# Editing a minibinder against a SiaC family protein

Our target was a bacterial SiaC family regulatory phosphoprotein domain-containing protein.

Target sequence: MYPDKLHIEPTKRTPWIMLEHGRIFIMGRSIIDNPSIFYESIHKWITEYIKDRQGKTRIELGFDFINSGSTKWLYILLRELSGLDNLSHHTAVTWYYEEGDEDMSDLGHIIKSLMECSFRIVKVDYMNDDLYKSILSRPL

Starting binder: LMKVPPILNEEEFKRYAKKSRAKRLKVYQRLAAAFPEEMKLPKGSKEAKAAKKRFNELGKKLAALFRELRAIENGYKASLDQ

The predicted pose of the binder on its target:
């Protein structure tokens, strides 16, 4: 039994979240002093999702800024979705970063080095609502 | 009170930003090296508590580096309006 879709609107300090069967979408900013409050609900959703997961999960990530506590939670979520020593065929990650954002490029490559699943790093001209909407409109 | 950040010209700001990025990259690398090790430690152990403390210290250093860069950038941009 799959959990219901989870949609969280973005704020100045929290990302846009869309969690559904086949797609995990996290975009925007994550500057949260106590990130466990925000990310634990997402973690619980993912824990239920992977119990009954069939087929592939497309994970779409992009930040114009993310603090270290949020980054640790992101790693926890990704590791559970892909499995550390499990078959990683179920998981495909795309990390978007804005041209000129060397910090997000560096972070994307560092996180990629910790993962064994398909992990693409994609440069875009602008990290904006038009990009986010275009990503969400893509067929699963 | 924190000292007022210097106001730099464009060339000085670019040099500062490059040095700040190099420092931030080192912190990111140390944080990433800590992720897998911390997750293997028994929850609640002395080792896990120490690892969490070190992680938090690195996170504070990273945040401070971003705050310093932002303050200097704001000062530089304000000087352009004069």

All structures and binding effects here were computed, and it would take experiments to confirm them.

## Trial 1: Leu31 and Pro36

We began on the binder's first helix, with glutamate in place of Leu31 and leucine in place of Pro36. The old residues touched the target's Ser68 and Leu114, respectively. Together, the edits were predicted to be very helpful, and this became the working design.

Glu31 hydrogen-bonded to Ser68, Leu36 kept the Leu114 contact, and binder Phe35 traded target Thr71 for Ile76. Removing a proline may have steadied the helix, though this trial could not separate the edits.

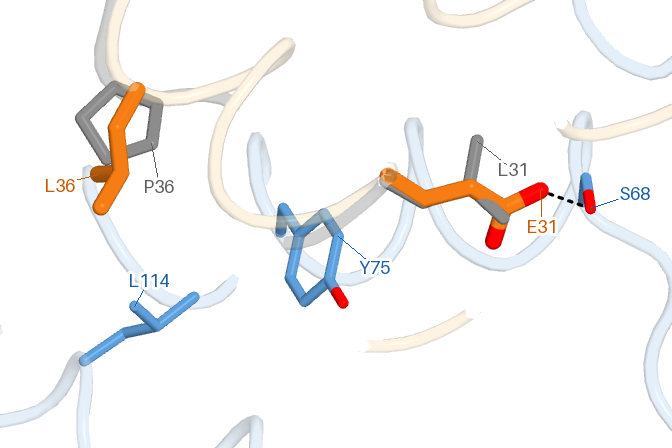
Glutamate in place of Leu31 and leucine in place of Pro36, with old side chains gray, new ones orange, and target Ser68, Tyr75 and Leu114 blue. In every panel, a dashed line is a polar contact in that particular model; some don't hold up in repeat predictions, and the text doesn't count them.

## Trial 2: Phe35 and Phe66

Next came asparagine in place of Phe35, which lay against target Lys72, Tyr75 and Ile76, and proline in place of Phe66, which met target Phe65 and Asp103 from the second helix. The pair was predicted to be very harmful. No reliable complex emerged; lost aromatic packing or a proline-disrupted helix could have been responsible.

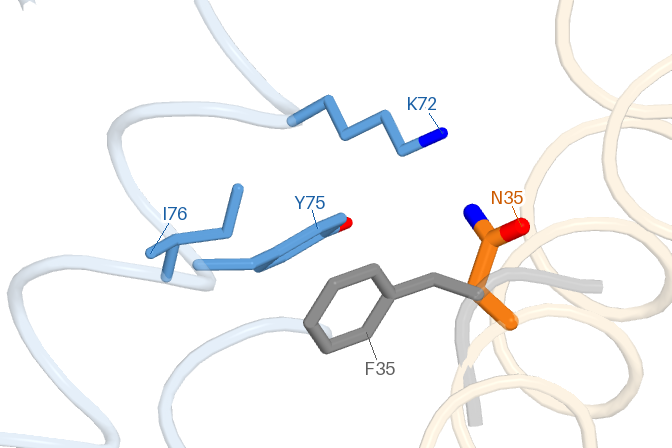
Asparagine in place of Phe35, overlaid on the earlier pose beside target Lys72, Tyr75 and Ile76.

## Trial 3: Arg21, Leu25 and Ala32

Here we had lysine in place of Arg21, phenylalanine in place of Leu25 and threonine in place of Ala32. Arg21 formed salt bridges with target Glu102 and Asp106, Leu25 rested on Asp106, and Ala32 grazed target Tyr75, Ile110 and Leu114. The predicted effect was very harmful. The binder could not be placed reliably, and no single edit could be blamed.

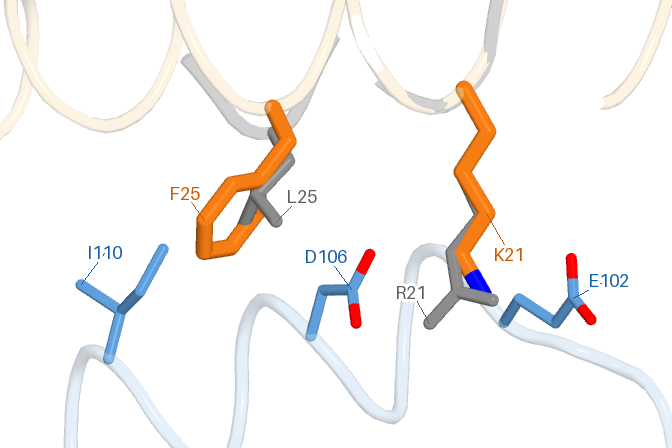
Lysine in place of Arg21 and phenylalanine in place of Leu25, overlaid on the earlier pose beside target Glu102, Asp106 and Ile110.

## Trial 4: Arg21

What about leucine in place of Arg21, the partner of target Glu102 and Asp106? This edit was predicted to be very harmful, leaving no dependable pose. Leucine cannot form salt bridges, so that acidic patch probably needed a positive charge.

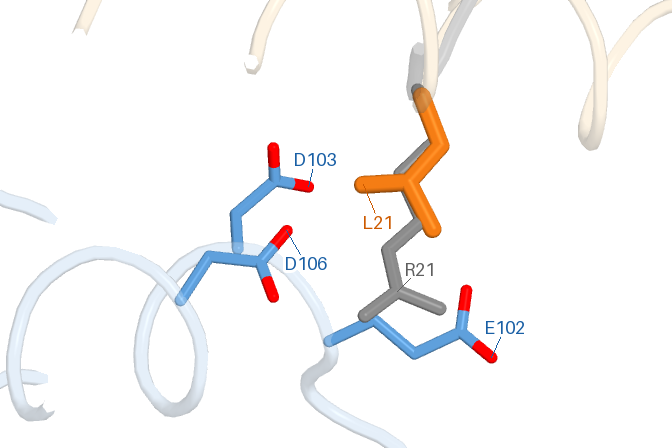
Leucine in place of Arg21, overlaid on the earlier pose beside target Glu102, Asp103 and Asp106.

## Trial 5: Arg24 and Leu62

Lysine in place of Arg24 came with threonine in place of Leu62. The arginine made a salt bridge to target Asp103, while the leucine brushed target Ser68. The combination was predicted to be very harmful, and its contacts were uncertain. Lysine preserved the charge, so arginine's shape or leucine's support of the fold may have mattered.

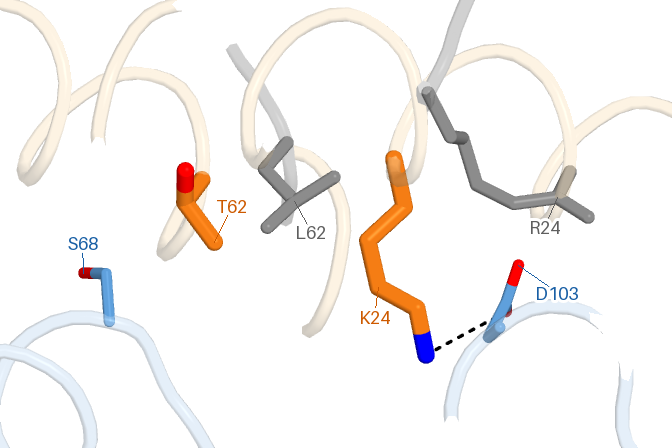
Lysine in place of Arg24 and threonine in place of Leu62, with target Ser68 and Asp103.

## Trial 6: Arg24

Then came a lone edit, alanine in place of Arg24, opposite target Asp103. It was predicted to be very harmful. Although no trustworthy complex remained to inspect, losing the salt bridge was the simplest explanation.

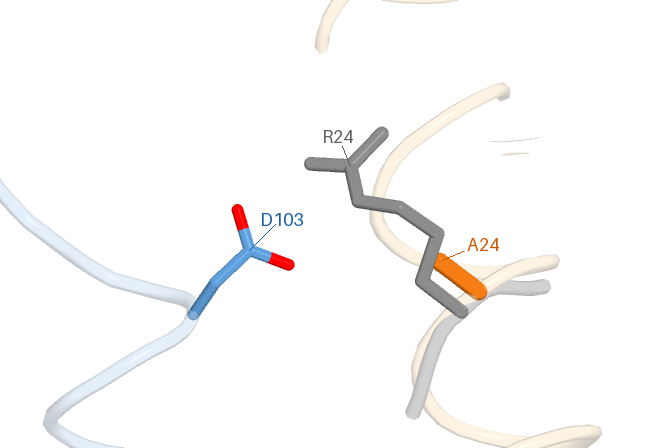
Alanine in place of Arg24, overlaid on the earlier pose beside target Asp103.

## Trial 7: Leu62

On the second helix, we had phenylalanine in place of Leu62, which only skimmed target Ser68. This was predicted to be very harmful, and the binder's placement became uncertain. So faint a contact did not explain the result; perhaps the ring crowded its neighbours.

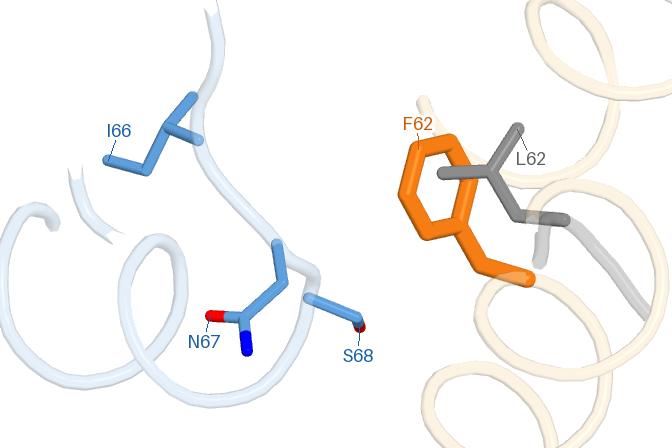
Phenylalanine in place of Leu62, with target Ile66, Asn67 and Ser68.

## Trial 8: Ala32 and Phe55

This trial put isoleucine in place of both Ala32 and Phe55. The alanine lightly touched target Tyr75, Ile110 and Leu114; the phenylalanine leaned on target Ser68 and Lys72. The predicted effect was very harmful. Without a credible pose, crowding at 32 and lost packing at 55 both remained possible causes.

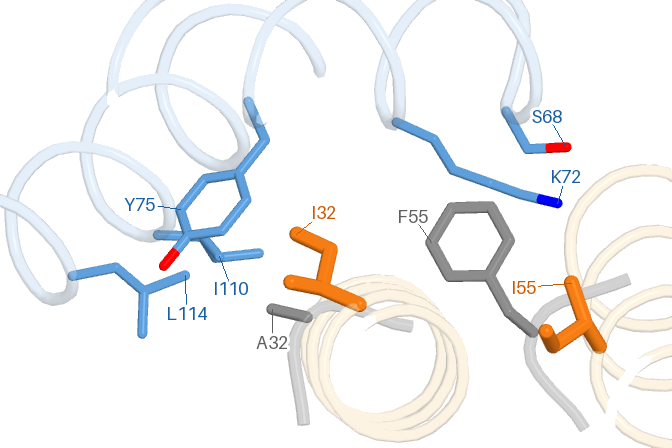
Isoleucine in place of Ala32 and Phe55, with target Ser68, Lys72, Tyr75, Ile110 and Leu114.

## Trial 9: Gln29

Back on the first helix, leucine went in place of Gln29, which rested against target Ile110. The edit was predicted to be very harmful, with no reliable complex. Leucine would seem a natural partner for isoleucine, so the contacts left this unexplained.

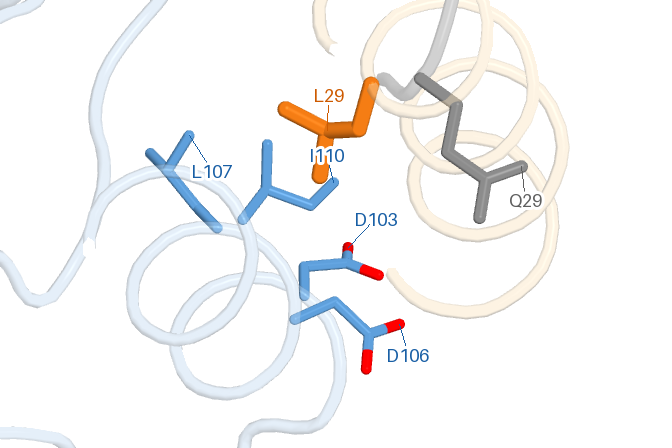
Leucine in place of Gln29, with target Asp106, Leu107 and Ile110.

## Trial 10: Arg21 and Phe55

Proline in place of Arg21 accompanied tyrosine in place of Phe55. The arginine paired with target Glu102 and Asp106, and the phenylalanine contacted target Ser68 and Lys72. These edits were predicted to be very harmful, and no convincing pose emerged. Proline removed a charge and probably strained the helix, but tyrosine's share was unknown.

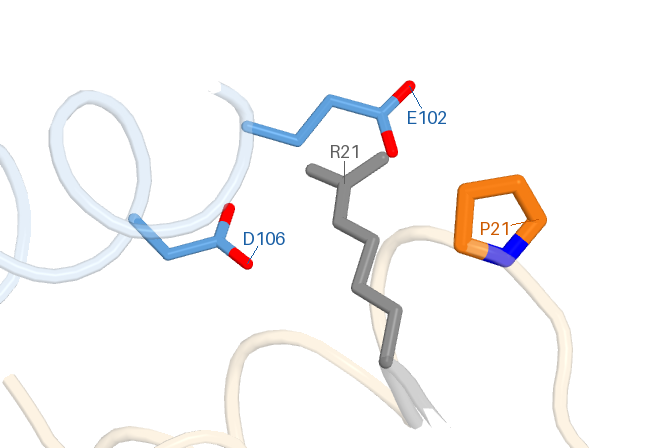
Proline in place of Arg21, overlaid on the earlier pose beside target Glu102 and Asp106.

## Trial 11: Phe66

Next was lysine in place of Phe66, whose ring lay against target Phe65 and Asp103. Predicted to be helpful, it entered the working design.

Lys66 only grazed target Phe65, Ile66 and Asp103, while binder Arg24 and Phe35 gained packing against target Asp103 and Arg79, respectively. A positive charge may have suited this acidic neighbourhood even without a salt bridge.

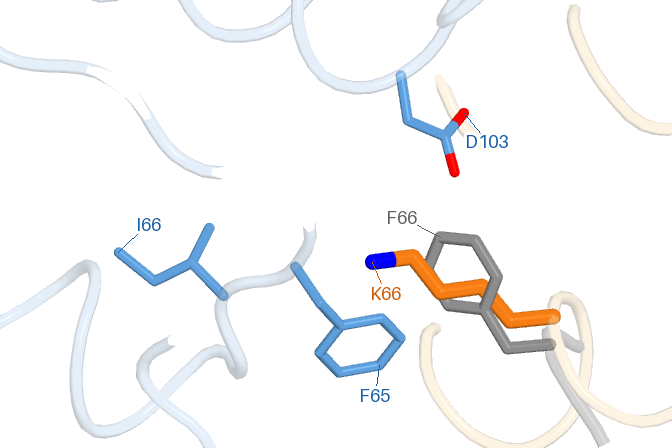
Lysine in place of Phe66, with target Phe65, Ile66 and Asp103.

## Trial 12: Tyr28

What about arginine in place of Tyr28, which spanned target Asp103, Leu107 and Ile110? This was predicted to be harmless but no better, so tyrosine stayed. Arg28 formed a salt bridge with Asp103 and retained Ile110, and binder Ala32 settled against target Tyr75. Those gains may have offset losing Leu107.

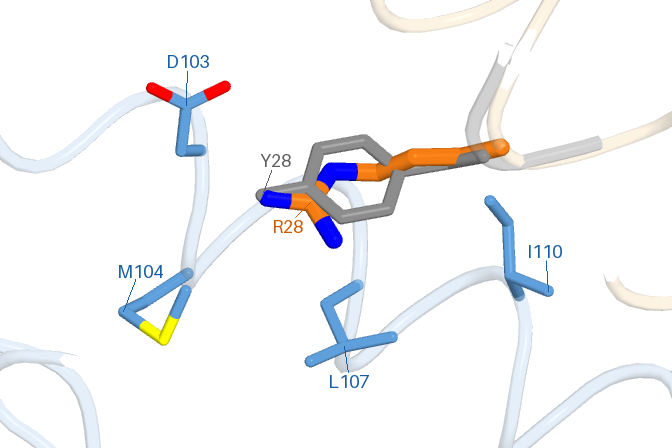
Arginine in place of Tyr28, with target Asp103, Leu107 and Ile110.

## Trial 13: Tyr28, Gln29 and Phe55

We then had phenylalanine in place of Tyr28, glutamate in place of Gln29 and leucine in place of Phe55. Tyr28 touched target Asp103, Leu107 and Ile110; Gln29 shared Ile110; and Phe55 met target Ser68, Lys72 and Tyr75. The set was predicted to be very harmful, leaving the pose uncertain. The target's acidic residues might have repelled Glu29, but no edit was isolated.

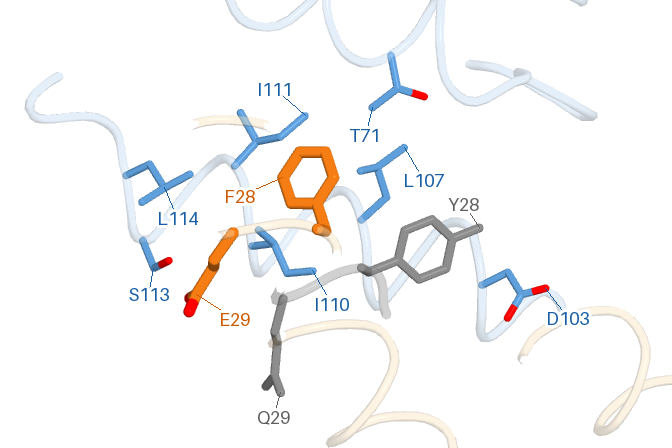
Phenylalanine in place of Tyr28 and glutamate in place of Gln29, with target Asp103, Leu107 and Ile110.

## Trial 14: Glu31

Leucine in place of Glu31 restored the starting residue where glutamate had hydrogen-bonded to target Ser68. The reversal was predicted to be harmless, with no gain, and Glu31 stayed. Leu31 just brushed the serine, suggesting that the hydrogen bond was dispensable and that Leu36 supplied most of the first trial's benefit.

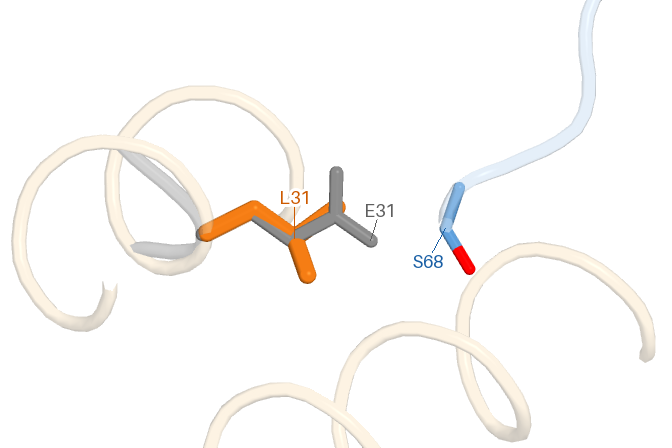
Leucine in place of Glu31, with target Ser68.

## Trial 15: Lys52, Lys66 and Leu69

The second helix received aspartate in place of Lys52, phenylalanine in place of Lys66 and lysine in place of Leu69. Lys52 grazed target Lys72, Lys66 skimmed target Phe65, Ile66 and Asp103, and Leu69 had no consistent target partner. The trio was predicted to be helpful and was carried forward.

Asp52 formed a salt bridge with Lys72, Lys69 formed one with Asp103, and Phe66 regained its packing. Plausibly, attraction replaced repulsion at 52 while Lys69 took over the charge near Asp103, although the contributions were not separated.

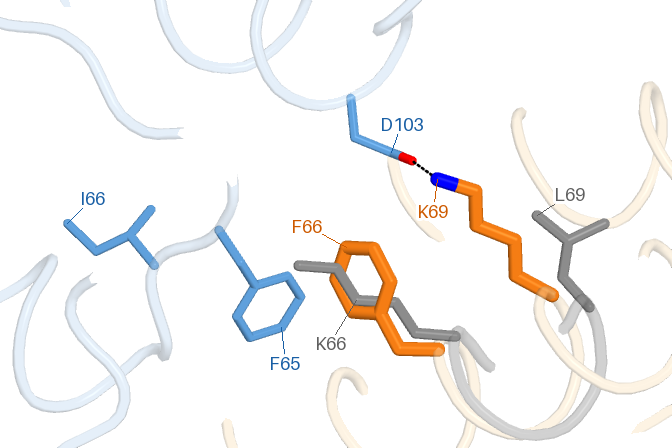
Phenylalanine in place of Lys66 and lysine in place of Leu69, with target Phe65, Ile66 and Asp103.

## Trial 16: Tyr28 and Gly59

Arginine in place of Tyr28 returned, alongside alanine in place of Gly59. The tyrosine covered target Asp103, Leu107 and Ile110, while the glycine scarcely reached target Ser68. The predicted effect was neutral, and neither edit was kept.

Arg28 lay against Leu107 and Ile110, and Ala59 remained peripheral. Binder Leu25 and Ala32 gained packing while Arg24 and Phe55 lost some, perhaps an even trade.

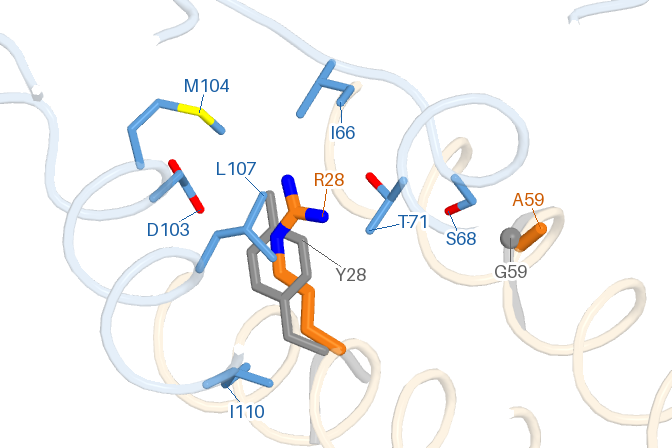
Arginine in place of Tyr28 and alanine in place of Gly59, with target Ser68, Asp103, Leu107 and Ile110.

## Trial 17: Arg21

This time lysine in place of Arg21 came alone, opposite target Glu102 and Asp106. It was predicted to be harmless, and the working design stood. Lys21 kept the Asp106 salt bridge and still touched Glu102, so a positive charge apparently sufficed. That pointed toward the other edits in trial 3, though the surrounding design had since changed.

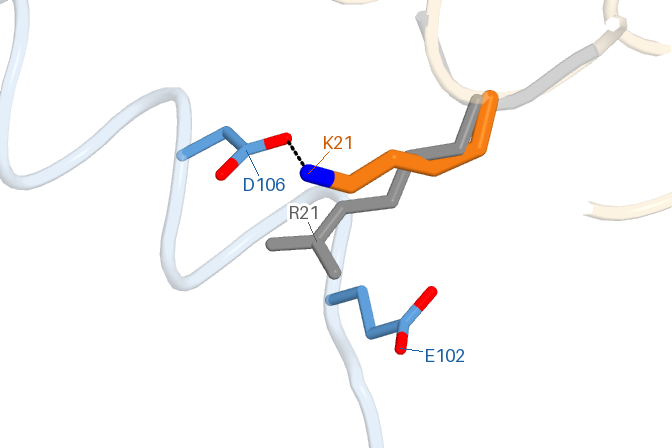
Lysine in place of Arg21, with target Glu102 and Asp106.

## Trial 18: Tyr28

Isoleucine went in place of Tyr28, the ring over target Asp103, Leu107 and Ile110. Predicted to make little difference, it was not retained. Ile28 held only Ile110, while binder Ala32 gained packing against target Tyr75. The ring itself seemed dispensable.

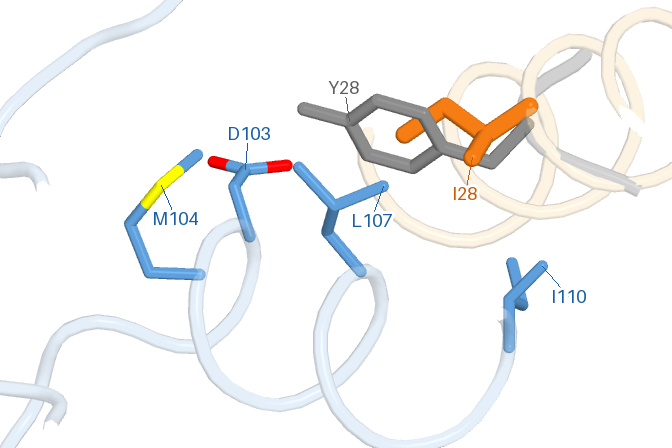
Isoleucine in place of Tyr28, with target Asp103, Leu107 and Ile110.

## Trial 19: Leu25

Here we had serine in place of Leu25, which rested on target Asp106. The edit was predicted to be harmless but offered no advantage, so leucine stayed. Ser25 only brushed Asp106 and target Ile110; leucine's contact with a charged residue had probably contributed little.

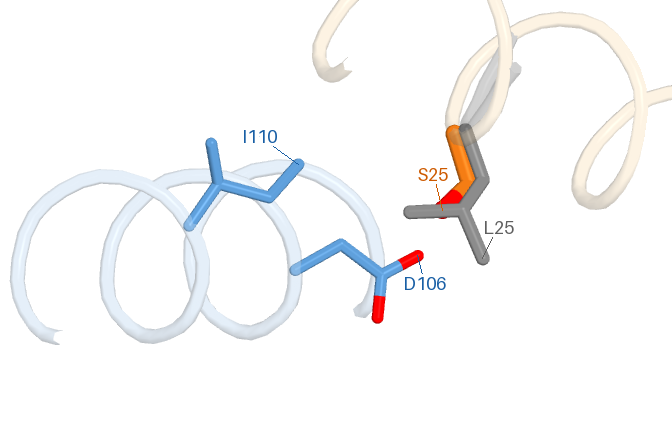
Serine in place of Leu25, with target Asp106 and Ile110.

## What the predictions favored

The best design came from trial 15: LMKVPPILNEEEFKRYAKKSRAKRLKVYQREAAAFLEEMKLPKGSKEAKAADKRFNELGKKLAALFREKRAIENGYKASLDQ

It differed from the start by Glu31, Leu36, Asp52 and Lys69, and was predicted to be a far better binder, with a confidently modelled interface.

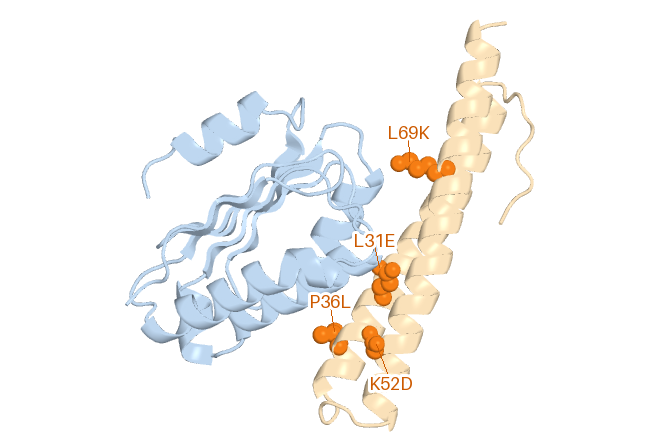
The final complex, with the target pale blue, the binder pale orange and side chains that differ from the start as orange spheres.

So what did this target want? The predictions favored positive charge facing its Glu102, Asp103 and Asp106: arginine or lysine at binder position 21, arginine at 24, and lysine at 66 or 69. Opposite target Lys72, the best design offered the acidic Glu38 and Asp52.

For packing, they favored leucine at 36 against target Leu114, alongside binder Phe35, Phe55 and Phe66, although the first two rings were never edited alone. Binder positions 25, 28 and 31 allowed some freedom.

The edits to avoid, by these predictions, were removing the charge at 21 or 24, leucine at 29, phenylalanine at 62 and, probably, proline within either helix.